The target is cytochrome c-552 Ks_3358, from Planctomycetota.

Target sequence: MKNKNTLTLALFSVTIGASAFFFGTSVSKASNIDGMKLYLQHCKTCHGVDGNPTDLGEGLGARKFADAEWQAKTSDERIIEQINEGTPEMMMPFKEKLTPEEVKALVPVVRGFKK

Starting minibinder sequence: SSEEEAEREVERRAKRQIYQTRSLIEVGREDGNAGVDQLKWQIERLKALRDEIRDNFHKPRFRYYVREMEELIAEAKKVLREAQEEQRRQRARQ

Here is the predicted structure of the unmutated complex.
């Protein structure tokens, strides 16, 4: 009447510690957006590499981004709206070319031209 | 009169879009990558204004605007095709 206490050892070899499970859950799409690259690609032809309008941009009424008065009176939301909607016959709309995150990434670039 | 004001307005728009289109053509010739999206957009705007003028403004001077716009559209499309081909070649080399 002995040996009813049979212990079953279930060996469990879980090597989870060596697996850095990079599930990609921490990668933000916004962290991969280069706003200056977008500006040089889409905006500089009219607004200039330095935020001073080109000859083409002046003919189209392009905003001088280096203008501190304009910078002070113009909200981020207004800048986003202008990029998205454009101005008929003057500036193309970008809402179908750029994602909302890409448009937002342009705002600090526009702000960076302030003098 | 309001008809004369509409004619002056559309003529101002025609001159502006012709100037803009010529400027974008020149940019596209000098730098095949610059302004491709703006040139695409401008071609569609120029077509729309050409159609508006052709359909609604019948005095002889407006036929000259339409003809000039047609010639510019054809030239802009050629420049656009060349620019897009250059972009494809550059991507293939990278």
């Amino acid at each position: 009447m002995k040996n009813k206490n049979t212990l079953t050892l279930a060996l469990f070899s879980v090597t989870i510690g060596a697996s850095a499970f990079f599930f990609g859950t921490s990668v933000s799409k916004a962290s991969n957006i280069d706003g200056m690259k977008l500006y040089l690609q889409h905006c500089k032809t009219c607004h200039g590499v330095d935020g001073n309008p080109t000859d083409l941009g002046e003919g189209l009424g392009a905003r001088k981004f280096a203008d501190a008065e304009w910078q002070a009176k113009t909200s981020d939301e207004r800048i986003i709206e202008q990029i998205n909607e454009g101005t008929p016959e003057m500036m193309m709309p970008f809402k179908e070319k750029l994602t909302p995150e890409e448009v937002k990434a342009l705002v600090p670039v526009v702000r960076g031209f302030k003098k | 009169s309001s008809e004369e004001e509409a004619e002056r307005e559309v003529e101002r728009r025609a001159k502006r879009q012709i100037y803009q289109t010529r400027s974008l053509i020149e940019v596209g010739r000098e730098d095949g990558n610059a302004g491709v999206d703006q040139l695409k957009w401008q071609i569609e705007r120029l077509k729309a204004l050409r159609d508006e003028i052709r359909d609604n403004f019948h005095k002889p001077r407006f036929r000259y605007y339409v003809r000039e716009m047609e010639e510019l559209i054809a030239e802009a499309k050629k420049v656009l095709r060349e620019a897009q081909e250059e972009q494809r070649r550059q991507r293939a080399r990278q």

Every gain, loss and unchanged result below, like every structure, is a computational estimate and not a measurement.

The first step, S23L in helix 1 of the binder, is predicted to leave binding about where it is. Serine already rests against the target's L56, and leucine does the same, while binder Q20 picks up a hydrogen bond to the backbone of target G59. The larger, greasier side chain finds no new partner here, and the starting design remains the running best.

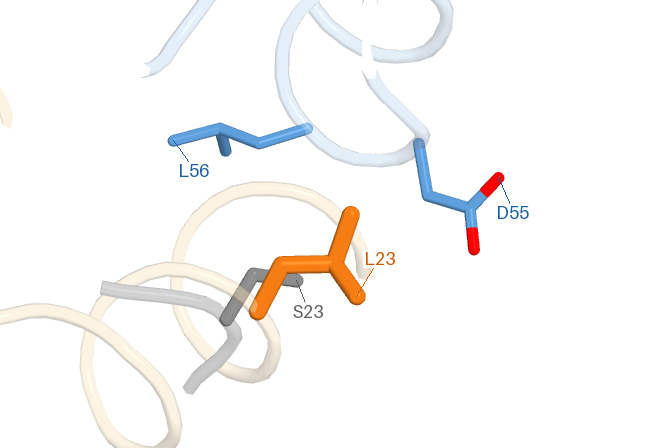
The S23L swap beside target D55 and L56, with the old side chain in gray, the new one in orange and the target's residues in blue. Each close-up shows one of several predicted models, with close polar atoms joined by dashes; the text counts only contacts that most of the models share.

Q20L, also in helix 1, is predicted to be harmless but no help. Leucine lies against target L60 just as glutamine does, and binder Q17 gains a hydrogen bond to the backbone of target E89. A nonpolar side chain seems a natural match for L60, yet that match alone is evidently not enough. The swap is not kept.

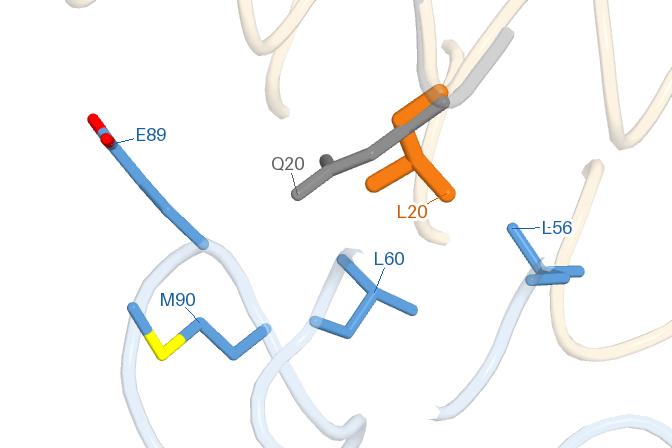
Binder swap Q20L with target L56, L60, E89 and M90.

With R45V in helix 2, the design is predicted to bind far more tightly. The arginine has no lasting contact with the target, whereas valine packs against target E89. Although glutamate is charged at its tip, its methylene groups offer a surface for nonpolar packing, and a short, rigid valine probably uses that surface better than a long, mobile arginine can. Binder Q17 also gains a hydrogen bond to the E89 backbone. This variant becomes the running best.

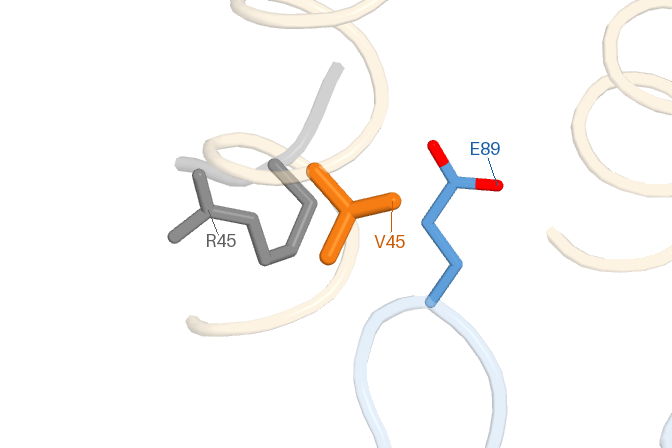
Binder swap R45V with target E89.

At the same position, V45Y is inferior by the score. Tyrosine keeps the contact with target E89 and reaches P88 as well. Binder Q38 and Q42 gain hydrogen bonds to the backbones of target M90 and E89, respectively, but packing is lost between binder Q20 and target L56, and between binder Q38 and target M92. The bulky ring may disturb the fit by more than the new bonds repay. Valine stays.

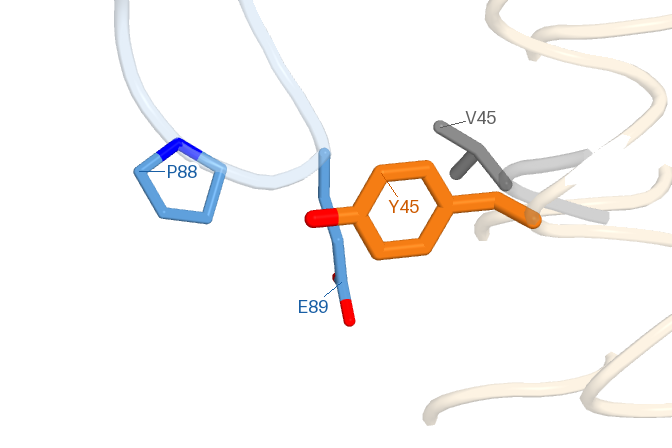
The V45Y swap next to target P88 and E89.

The next step, Q38I in helix 2, makes no real difference to predicted binding. Glutamine lies against target M92, while isoleucine meets the target's T45 instead. Exchanging one packing partner for another appears to be an even trade, and the running best keeps Q38.

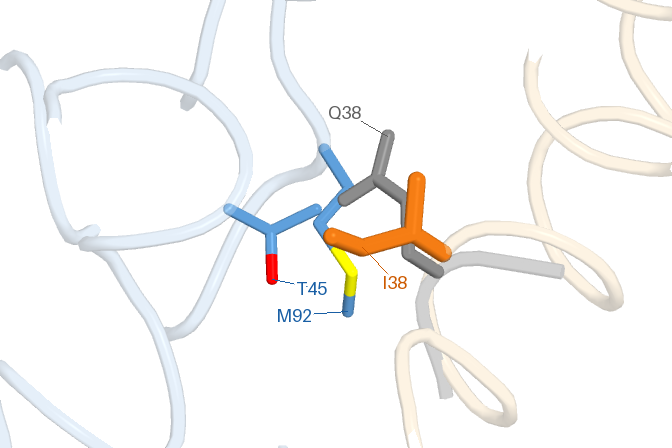
Binder swap Q38I with target T45 and M92.

Back in helix 1, the Q20V variant is predicted to bind better. In the running best, glutamine touches target L56 and L60, and valine keeps both partners. The only new feature is that binder E52 comes close to target E89, a pairing of like charges that would hardly help, so the contacts do not explain the gain. Perhaps compact valine fits these leucines especially well, since the longer leucine brought no benefit in the starting design. Q20V is carried forward with R45V.

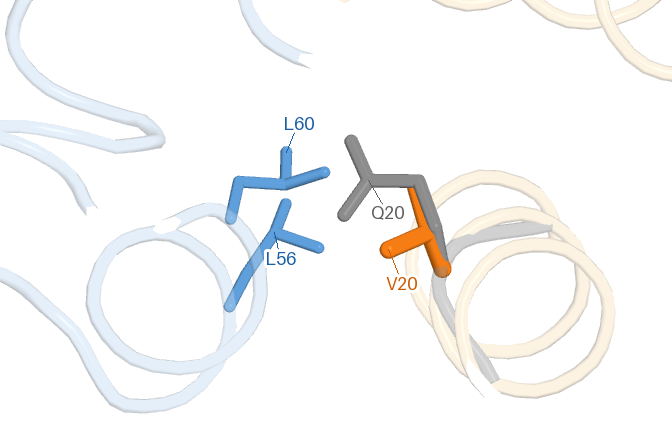
The Q20V swap alongside target L56 and L60.

V45K is predicted to be very harmful. Lysine gives up valine's packing on target E89 and settles on no other partner. The salt bridge from binder R16 to E89 also disappears, and the easing of the like-charge approach by binder E52 does not compensate. A positive residue near a glutamate looks attractive on paper, but neither lysine nor arginine engages it from this position, which suggests that packing is what counts here. V45 is retained.

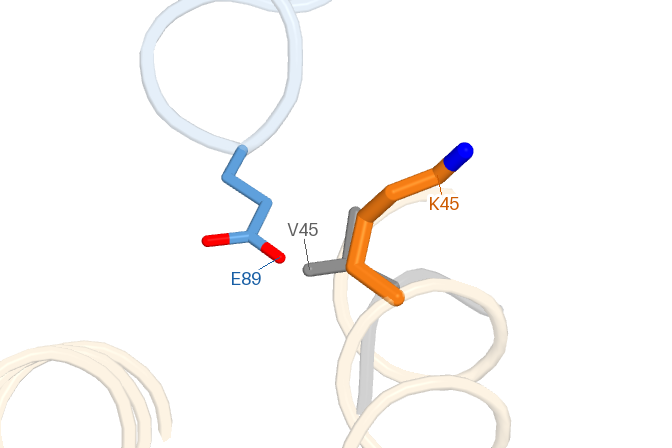
Binder swap V45K and target E89.

L24M in helix 1 is neither superior nor inferior by the score. Methionine sits against target L56 as leucine does, and no other contact changes. These similarly sized nonpolar residues seem interchangeable in this setting, so the running best is unchanged.

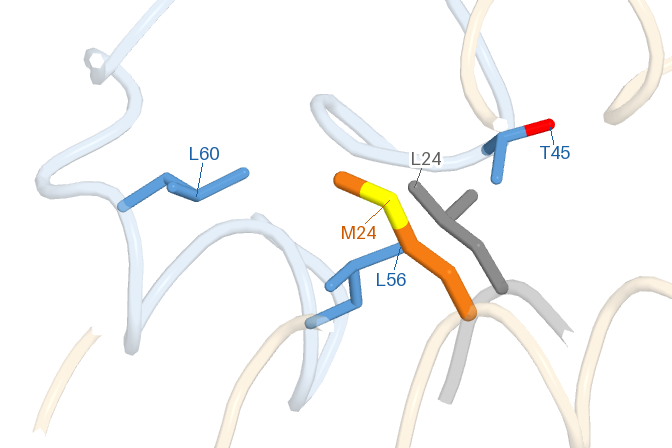
The L24M swap with target T45, L56 and L60.

After R13L in helix 1, the design is predicted to bind far more weakly. Arginine forms a salt bridge with target E89, whereas leucine makes no stable contact, and the binder shifts on the target. Binder R16 loses its own salt bridge to E89, while E52 moves away from that glutamate and Q42 gains a hydrogen bond to its backbone. The likely reading is that the charge and reach of R13 help hold the binder in position. The arginine stays.

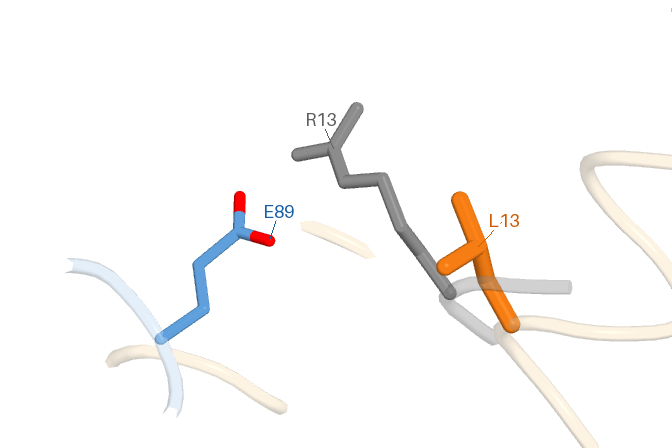
Binder swap R13L shown with target E89.

Y19I, further along helix 1, is predicted to be neutral. Tyrosine only grazes target D55 and L56, and isoleucine has no persistent contact at all. The ring probably contributes little at this edge of the interface, and the swap is not carried forward.

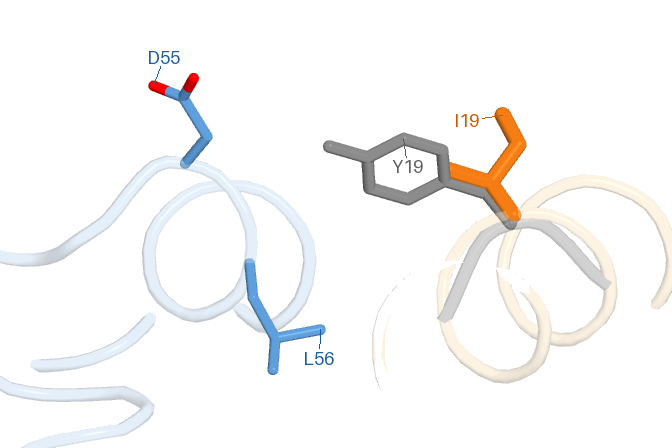
The Y19I swap near target D55 and L56.

The L24I variant is predicted to bind about as well as the running best. Isoleucine preserves the packing on target L56, so this position seems to accept several nonpolar shapes. Binder R16 loses its salt bridge to target E89 at no evident cost, which hints that this bridge matters less than the one from binder R13. The swap is set aside.

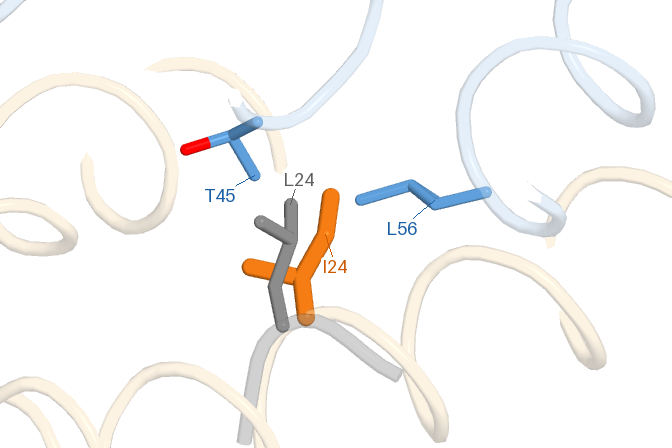
Binder swap L24I with target T45 and L56.

With V20W, the design is predicted to bind much worse. Tryptophan still touches target L56 and L60 and extends to C46, so lost contacts cannot account for the result. Its large ring system may crowd a spot that suits valine and tolerates glutamine or leucine. Touching more of the target need not mean fitting it better, and V20 stays.

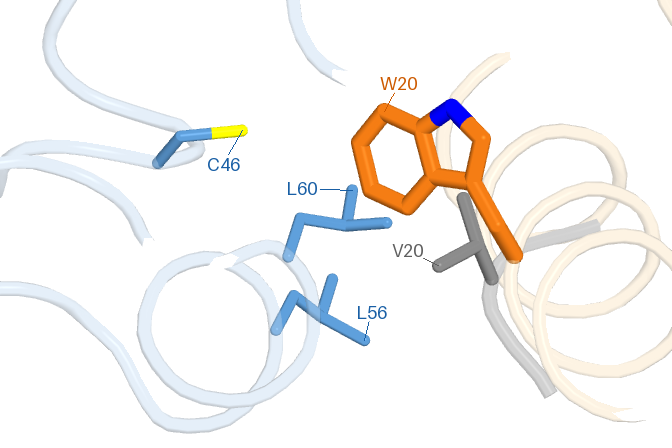
The V20W swap with target C46, L56 and L60.

D37L in helix 2 comes out level by the score. Aspartate packs against target M92 and K97 and forms a salt bridge with that lysine. Leucine keeps the packing and adds target H42, but cannot make the bridge. Elsewhere, binder D31 gains a salt bridge with target K44, binder G35 a backbone-to-backbone hydrogen bond with target Q41, and binder Q38 a contact with target H42. These additions may merely offset the lost charge pair, and D37 is retained.

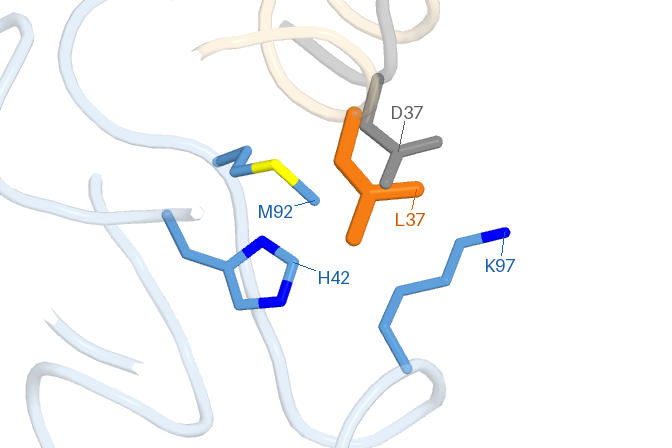
Binder swap D37L with target H42, M92 and K97.

Q17N in helix 1 is predicted to be harmful. Glutamine hydrogen-bonds to the backbone of target E89. Asparagine still bonds to that residue, but no longer to its backbone, and binder E52 ceases to lie close to it. With the same amide on a side chain one methylene shorter, asparagine plausibly lacks the reach for the more favorable geometry. The running best keeps Q17.

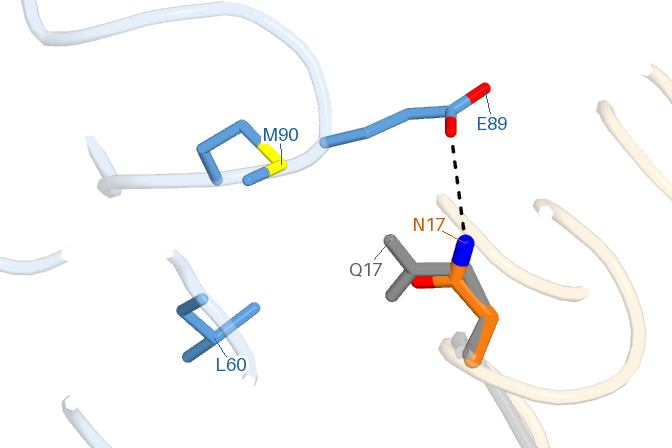
The Q17N swap with target L60, E89 and M90.

The next step combines S23L and L24M, and the pair is predicted to bind more tightly. In the running best, S23 only brushes target L56, whereas leucine packs against both D55 and L56. Methionine at position 24 maintains the contact with L56, and binder R16 and V20 both gain packing on target G59, suggesting that helix 1 sits more snugly.

Each swap was neutral alone, although S23L was tested only in the starting design. The gain could therefore reflect cooperation between the two, or a leucine that becomes useful once V20 and V45 are present. Neither swap can take sole credit, and both enter the running best.

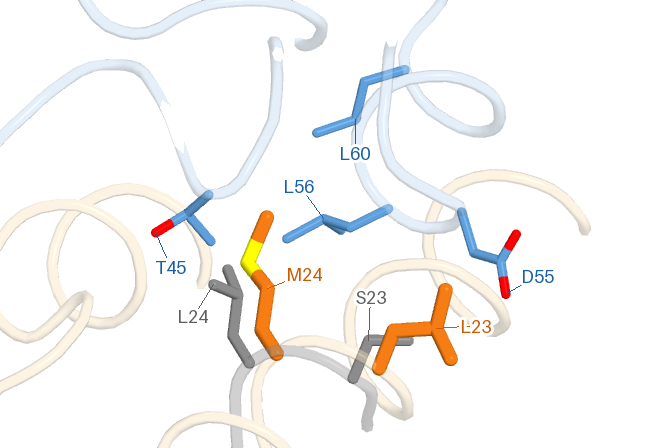
Binder swaps S23L and L24M with target T45, D55, L56 and L60.

Q38L in helix 2 is superior by the score. By now glutamine makes only glancing contact with target M92, while leucine packs against the target's T45, as binder V27 now does too. Contacts from binder R16 to target G59 and from binder W41 to target P93 are lost. A small nonpolar cluster around the threonine may outweigh those losses. Isoleucine also reached T45 without a gain, but in an earlier design, so the difference could lie in side-chain shape or in the intervening swaps. Q38L is kept.

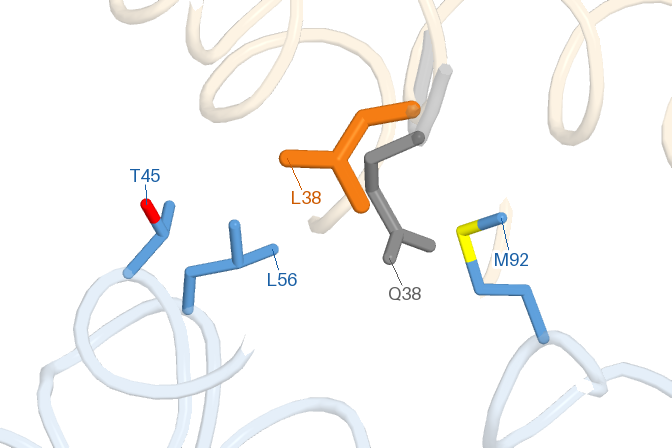
The Q38L swap with target T45, L56 and M92.

This variant is the overall best. It carries Q20V, S23L, L24M, Q38L and R45V, has a confidently modelled interface, and is predicted to bind far better than the starting design.

Final sequence: SSEEEAEREVERRAKRQIYVTRLMIEVGREDGNAGVDLLKWQIEVLKALRDEIRDNFHKPRFRYYVREMEELIAEAKKVLREAQEEQRRQRARQ

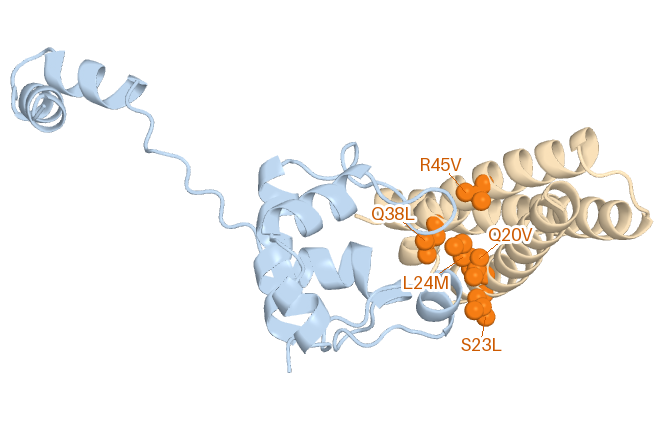
The whole final complex, with the target in pale blue, the binder in pale orange and the side chains that differ from the start as orange spheres.

The predictions favor a binder that surrounds target E89 with several kinds of chemistry. Binder R13 supplies a salt bridge, Q17 has the length to hydrogen-bond to the backbone, and V45 provides compact nonpolar packing. Binder W41 covers the target's E89 through M92, although no step tests its importance. Nearby, binder D37 pairs with target K97, but leucine does about as well there.

They also favor nonpolar side chains against the target's helical surface: a small valine at binder position 20 for L56, G59 and L60, leucine and methionine together at 23 and 24 for the patch around L56, and leucine at 38, alongside V27, for target T45. The changes to avoid, by these predictions, are large aromatic rings at binder positions 20 and 45, long positive side chains at 45, a shorter amide at 17, and loss of the salt-bridging arginine at 13.